Scientist: The target is the molybdopterin synthase sulfur carrier subunit from Planctomycetota.

Target sequence: MVVQVLLFGPQARLVGSPSLPVEILEDRITAARVLATLAESVPQLAASLPASRLAVNHEFAESHTPIKPGDEVALIGMVSGG

Starting nanobody, numbered sequentially: QVQLVESGGGSVQAGGSLRLSCAASGVTGDIFAMGWFRQAPGKQREFVAAIFDPPGSTYYADSVKGRFTITRDNAKNTMYLQMDSLKPEDTAVYYCNAEEEDEDDGPKMYWGQGTQVTVSS

A model of the two together, with the target as the first chain:
């Protein structure tokens, strides 16, 4: 499944795009799995991810929150350095 | 260079309402995301709300969901935060944030100077 992740704040700047496609080949997809995949496959984000959270369908997700096809997913930095 | 100016802060009693504004000037690209962060004394600046346009989606921190509403007037490059049912824990300096996509340089991020919100019990 490909999850289109909207990027806000420092994450969009680091990647150079307002969004990022994330491909996950597993049957069960959770917010934690998306974050782990971002950390593994998108080195530009690795340093900022510990202070970031996913939102799913306009709500911040817990680690176990499931992600389905068609869900809107955003990565949001929860604290700002600076 | 984009400049962001916050307004609408002030003092209010618990249960009250305030409306914050963030006006963007000097915009030469497309502002695709705007949002609010807040910083209480002794704490890190934390996320409050964001709006992406496109597609127009809004996001809220759990602590403000159902009480705060973010909107944007794209014609004026102005964002608003309606804050209802205010609590003393909402006391903070509120900063607006915007991201502009520039054809040559990619996304750029800007911060406002902040506006104080004080909620008395």
């Amino acid at each position: 499944m490909v999850v289109q992740v909207l990027l806000f704040g420092p994450q969009a700047r680091l990647v150079g795009s307002p969004s990022l496609p994330v491909e996950i080949l597993e049957d069960r997809i959770t917010a934690a799995r998306v974050l782990a995949t971002l950390a593994e496959s998108v080195p530009q984000l690795a340093a900022s991810l510990p202070a970031s959270r996913l939102a799913v369908n306009h709500e911040f997700a817990e680690s176990h929150t499931p992600i389905k096809p068609g869900d809107e997913v955003a990565l949001i930095g929860m604290v700002s350095g600076g | 260079q984009v400049q962001l100016v916050e307004s609408g802060g002030g003092s209010v009693q618990a249960g009250g309402s305030l409306r914050l504004s963030c006006a963007a000037s000097g915009v030469t690209g497309d502002i695709f995301a705007m949002g609010w962060f807040r910083q209480a004394p002794g704490k890190q600046r934390e996320f409050v709300a964001a709006i992406f346009d496109p597609p127009g989606s809004t996001y809220y921190a759990d602590s403000v969901k159902g009480r705060f509403t973010i909107t944007r007037d794209n014609a004026k490059n102005t964002m608003y935060l309606q804050m209802d049912s205010l609590k003393p824990e909402d006391t903070a300096v509120y900063y607006c944030n915007a991201e502009e996509e520039d054809e040559d340089d990619g996304p750029k991020m800007y911060w406002g100077q902040g506006t104080q919100v004080t909620v008395s019990s």

Colleague: All structures and outcomes here are computed predictions, not measurements.

Scientist: What does T58A, in the binder's CDR2, do?

Colleague: Predicted affinity increases, and A58 enters the baseline. Threonine and alanine both only graze the target's H58, so the contacts don't explain the gain.

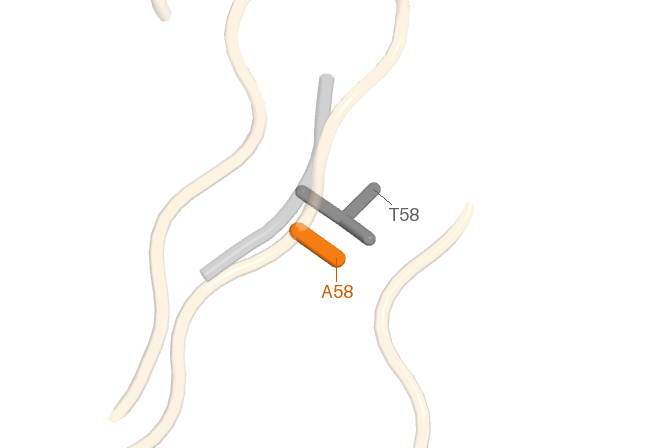
T58A, with no target residue near enough to draw; close-ups show old side chains in gray, new ones in orange and target residues in blue. These views use one predicted model apiece and draw its polar contacts as dashes; the discussion ignores those that don't recur across predictions.

Scientist: What about F32Y together with G35F, in CDR1?

Colleague: The pair is predicted to be strongly deleterious, so the baseline stands. The binder's F32 rests against target A12 and P18, while its G35 just brushes target F8. The variant has no reliable modelled pose. Added bulk may crowd the interface, but neither change can be singled out.

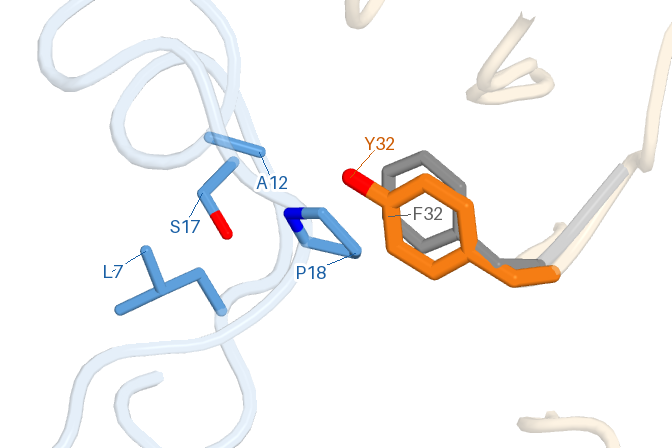
F32Y, with the variant laid onto the earlier pose, beside target L7, A12, S17 and P18.

Scientist: And E99D with M109D, in CDR3?

Colleague: That is a much better predicted binder, and both changes are kept. The shorter D99 retains the hydrogen bond to the backbone of target G9 and the contact with F8. D109 lies against target G9 and P10, as methionine did, and adds a salt bridge to R13. That charge pairing is a plausible source of the gain, though this step doesn't separate the changes.

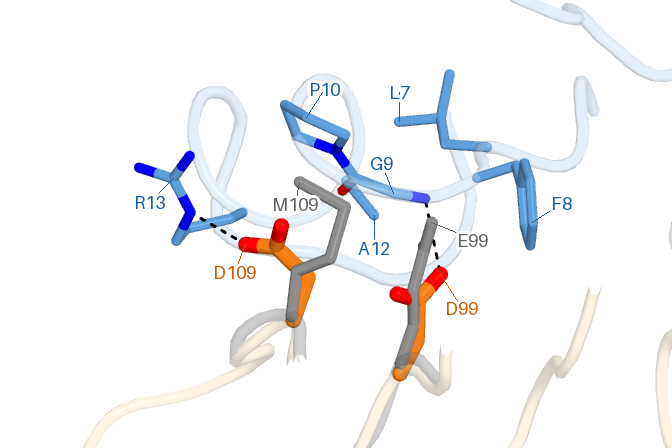
M109D and E99D with target L7, F8, G9, P10, A12 and R13.

Scientist: How does F52R, in CDR2, fare?

Colleague: It raises predicted affinity and joins the baseline. Phenylalanine lies against target L6, L7, F8 and I76. Arginine still covers L6 and F8, and it hydrogen-bonds to the backbone of L7 and P18. Target F8 also changes partners, losing the binder's F37 and F47 and gaining Y59. Arginine probably suits this spot because its long stem can pack while its tip reaches backbone carbonyls.

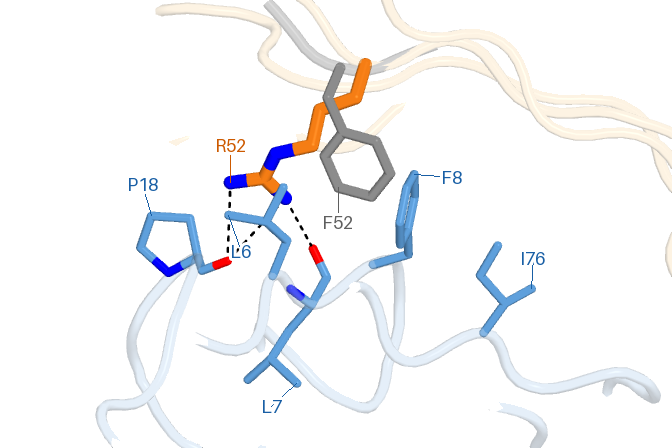
F52R with target L6, L7, F8, P18 and I76.

Scientist: Suppose we combine F32I and R52I?

Colleague: Predicted affinity decreases sharply, and neither is kept. I32 still touches target P18, but I52 holds only F8, giving up L6 and the backbone hydrogen bonds. That loss may matter, although the change at 32 could contribute too.

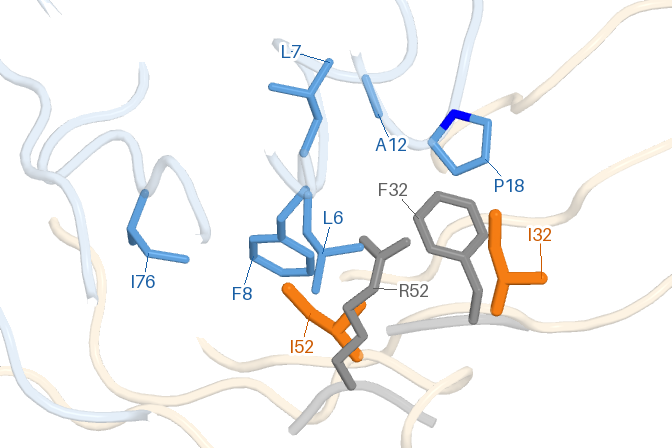
R52I and F32I with target L6, L7, F8, A12, P18 and I76.

Scientist: What happens with A50G, in CDR2?

Colleague: It is a far poorer predicted binder, so alanine stays. Its methyl group sits against target F8, whereas glycine makes no lasting contact. The binder's P107 also loses target P18. Removing the methyl probably leaves a gap beside the aromatic ring, and glycine may loosen the binder's backbone.

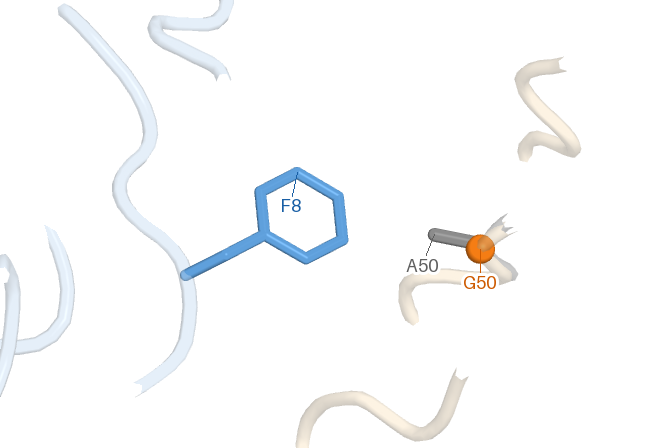
A50G beside target F8.

Scientist: What does K108Y do in CDR3?

Colleague: The change is predicted to be neutral, and the baseline keeps lysine. K108 only skims target R13, and tyrosine finds no stable partner, so this side chain seems to contribute little.

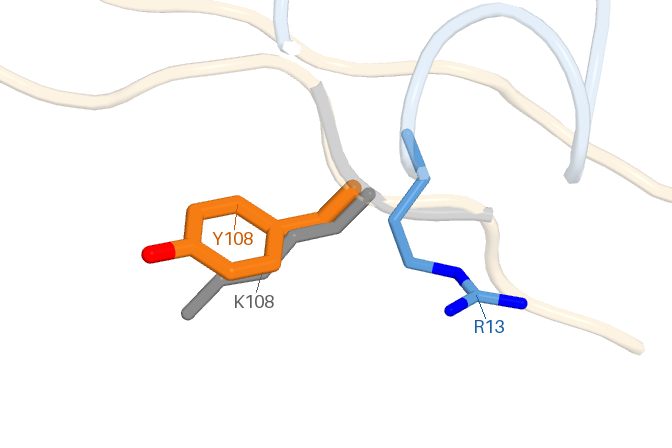
K108Y beside target R13.

Scientist: And D30I, in CDR1?

Colleague: Predicted affinity is essentially unchanged, and D30 remains. Neither residue keeps contact with the target, which likely explains why trading a charge for a hydrophobic group matters so little.

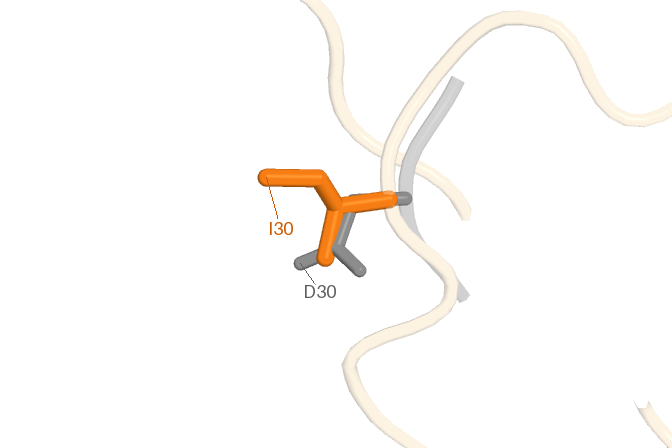
D30I, with no target residue near enough to draw.

Scientist: How about G106D, in CDR3?

Colleague: Predicted affinity decreases, so glycine stays. It has no persistent target contact, while aspartate touches target G16, but the neighbouring binder residue P107 loses P18. Glycine may permit a loop shape that seats the proline well, and an added contact need not make up for disturbing it.

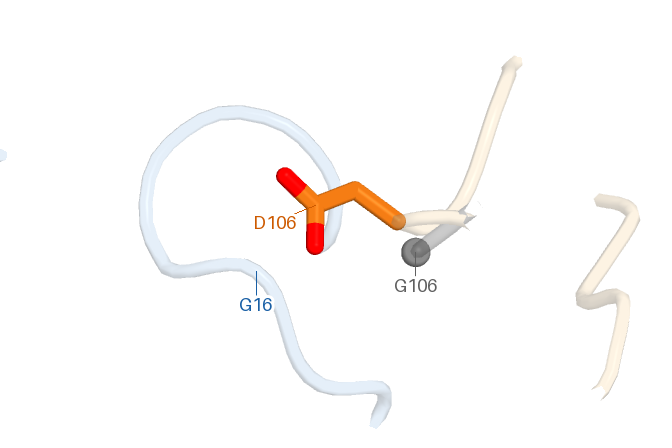
G106D beside target G16.

Scientist: What comes of D99Y?

Colleague: It is predicted to be highly deleterious and is dropped. Tyrosine spreads over target F8, G9 and P10, but the hydrogen bond to the G9 backbone disappears, and the binder's D109 loses P10. Both glutamate and aspartate make that bond, which suggests this site values a well-placed acceptor over a large ring.

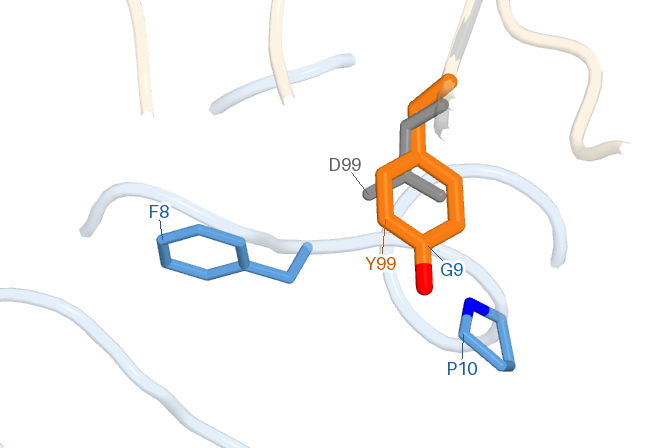
D99Y with target F8, G9 and P10.

Scientist: And P107N, in the same loop?

Colleague: That gives a poorer predicted binder, so proline is retained. It nestles against target A12, G16, S17 and P18. Asparagine keeps A12 and S17 and reaches R13, but lets go of G16 and P18. The rigid, nonpolar ring probably fits this surface better and steadies the loop.

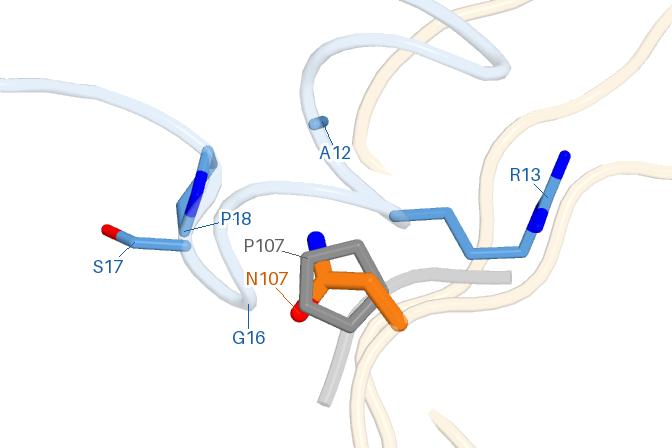
P107N with target A12, R13, G16, S17 and P18.

Scientist: What is the effect of S57N, in CDR2?

Colleague: Predicted affinity holds about level, and serine stays. Both side chains touch target H58 and hydrogen-bond to H58 and E72, so either small polar residue appears able to do the job.

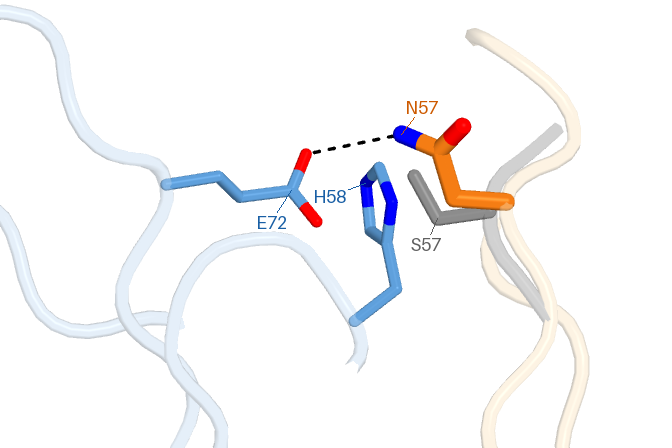
S57N with target H58 and E72.

Scientist: What about R52M?

Colleague: Predicted affinity falls steeply, and the baseline keeps arginine. Methionine preserves the contacts with target L6 and F8 but cannot form arginine's hydrogen bonds to the L7 and P18 backbone. Elsewhere, the binder's Y59 loses F8, P107 loses P18 and D109 loses P10. Since phenylalanine also trails arginine, the polar tip seems to supply something that hydrophobic packing cannot.

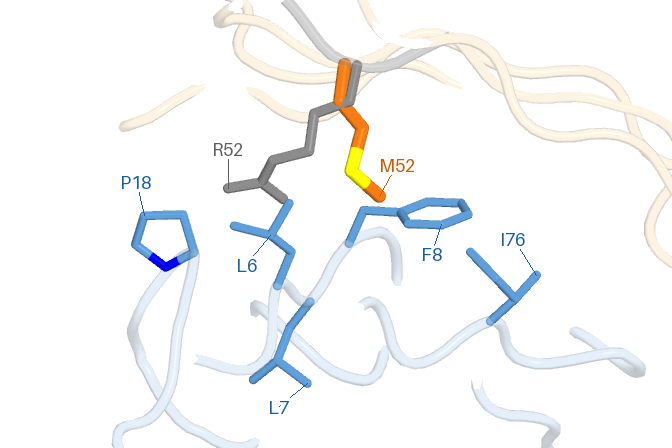
R52M with target L6, L7, F8, P18 and I76.

Scientist: How does F32P do?

Colleague: It is a much poorer predicted binder and is not carried forward. Phenylalanine leans on target P18, while proline has no sustained contact, and the binder's P107 loses P18 as well. The aromatic ring may help organize the loops around that residue.

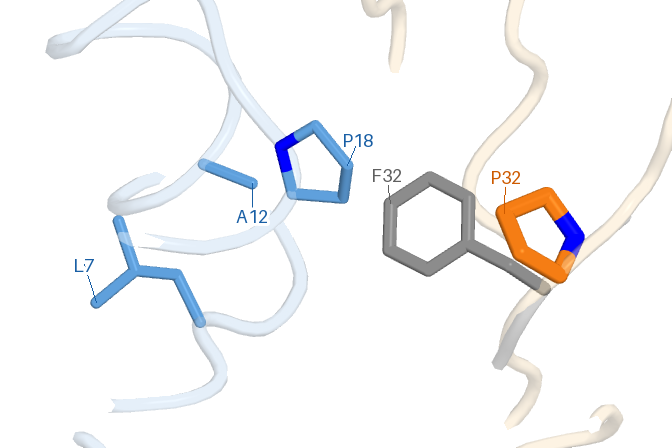
F32P with target L7, A12 and P18.

Scientist: And P55L with Y59W, in CDR2?

Colleague: Together they are predicted to be neutral, so the baseline is unchanged. The binder's P55 hardly reaches target E72, and leucine has no regular contact. Tryptophan keeps tyrosine's contacts with target F8, H58, A74 and I76. It gains L6, loses A55 and rests against E72 without the hydrogen bond. Broad packing may offset that bond, though the two changes could also mask each other.

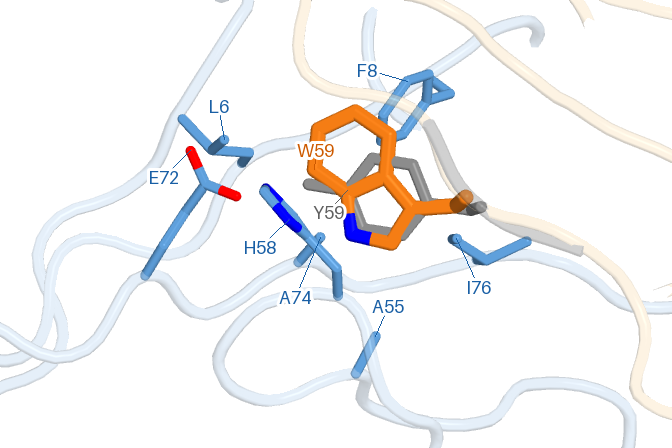
Y59W with target L6, F8, A55, H58, E72, A74 and I76.

Scientist: What does F32L do?

Colleague: Predicted affinity decreases greatly, so phenylalanine stays. Leucine still touches target P18, yet the binder's P107 loses that contact, as it does with proline at 32. Being hydrophobic seems insufficient here, and the ring's size and flat shape probably matter.

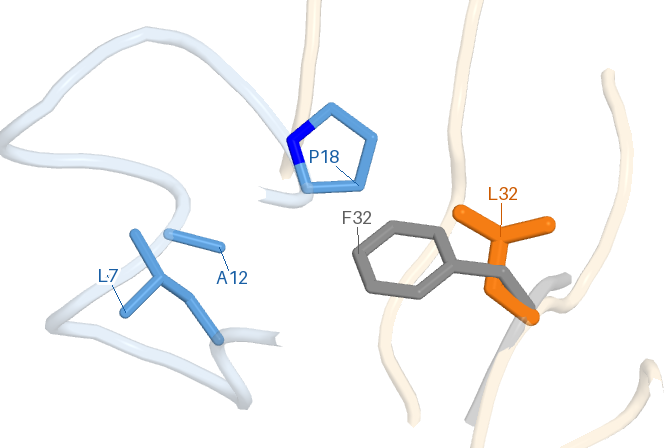
F32L with target L7, A12 and P18.

Scientist: Which design is best overall?

Colleague: The one carrying F52R, T58A, E99D and M109D. It is a far better predicted binder than the start, with moderate confidence in its modelled interface.

Final sequence: QVQLVESGGGSVQAGGSLRLSCAASGVTGDIFAMGWFRQAPGKQREFVAAIRDPPGSAYYADSVKGRFTITRDNAKNTMYLQMDSLKPEDTAVYYCNADEEDEDDGPKDYWGQGTQVTVSS

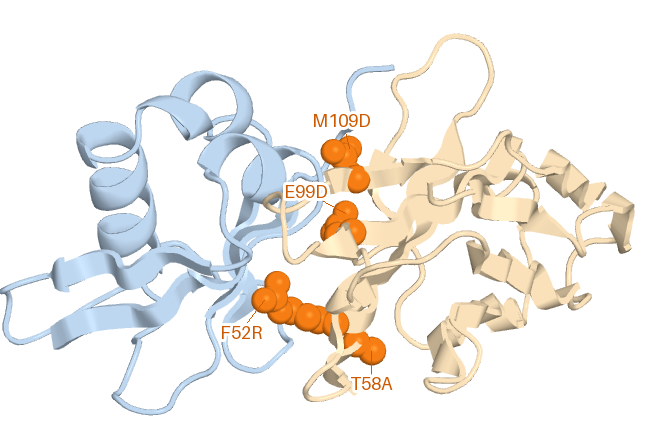
The final complex, with the target pale blue, the binder pale orange and side chains that differ from the start as orange spheres.

Scientist: So what does this target want from a binder?

Colleague: The predictions favor close packing around target F8 and P18, with polar groups placed to meet the nearby backbone. On the binder, that means alanine at 50 against F8, phenylalanine at 32 and proline at 107 against P18, and arginine at 52 bonding to the L7 and P18 backbone. They also favor aspartates at 99 and 109, tested as a pair, facing the G9 backbone and R13. Alanine is preferred to threonine at 58, for unclear reasons.

Binder position 57 accepts serine or asparagine beside target H58 and E72, and an aromatic residue at 59 covers F8, A74 and I76. The framework contributes modelled contacts that no step tests: F37, R45, F47 and W111 collectively hold the target's M78 to S80 stretch, while D62 and K65 pair with target R53 and E59.

The predictions argue against a hydrophobic replacement for the binder's R52, tyrosine at 99, glycine at 50, leucine or proline at 32, and disturbing G106 or P107. The substitutions tried at 30 and 108, which scarcely engage the target, make little predicted difference.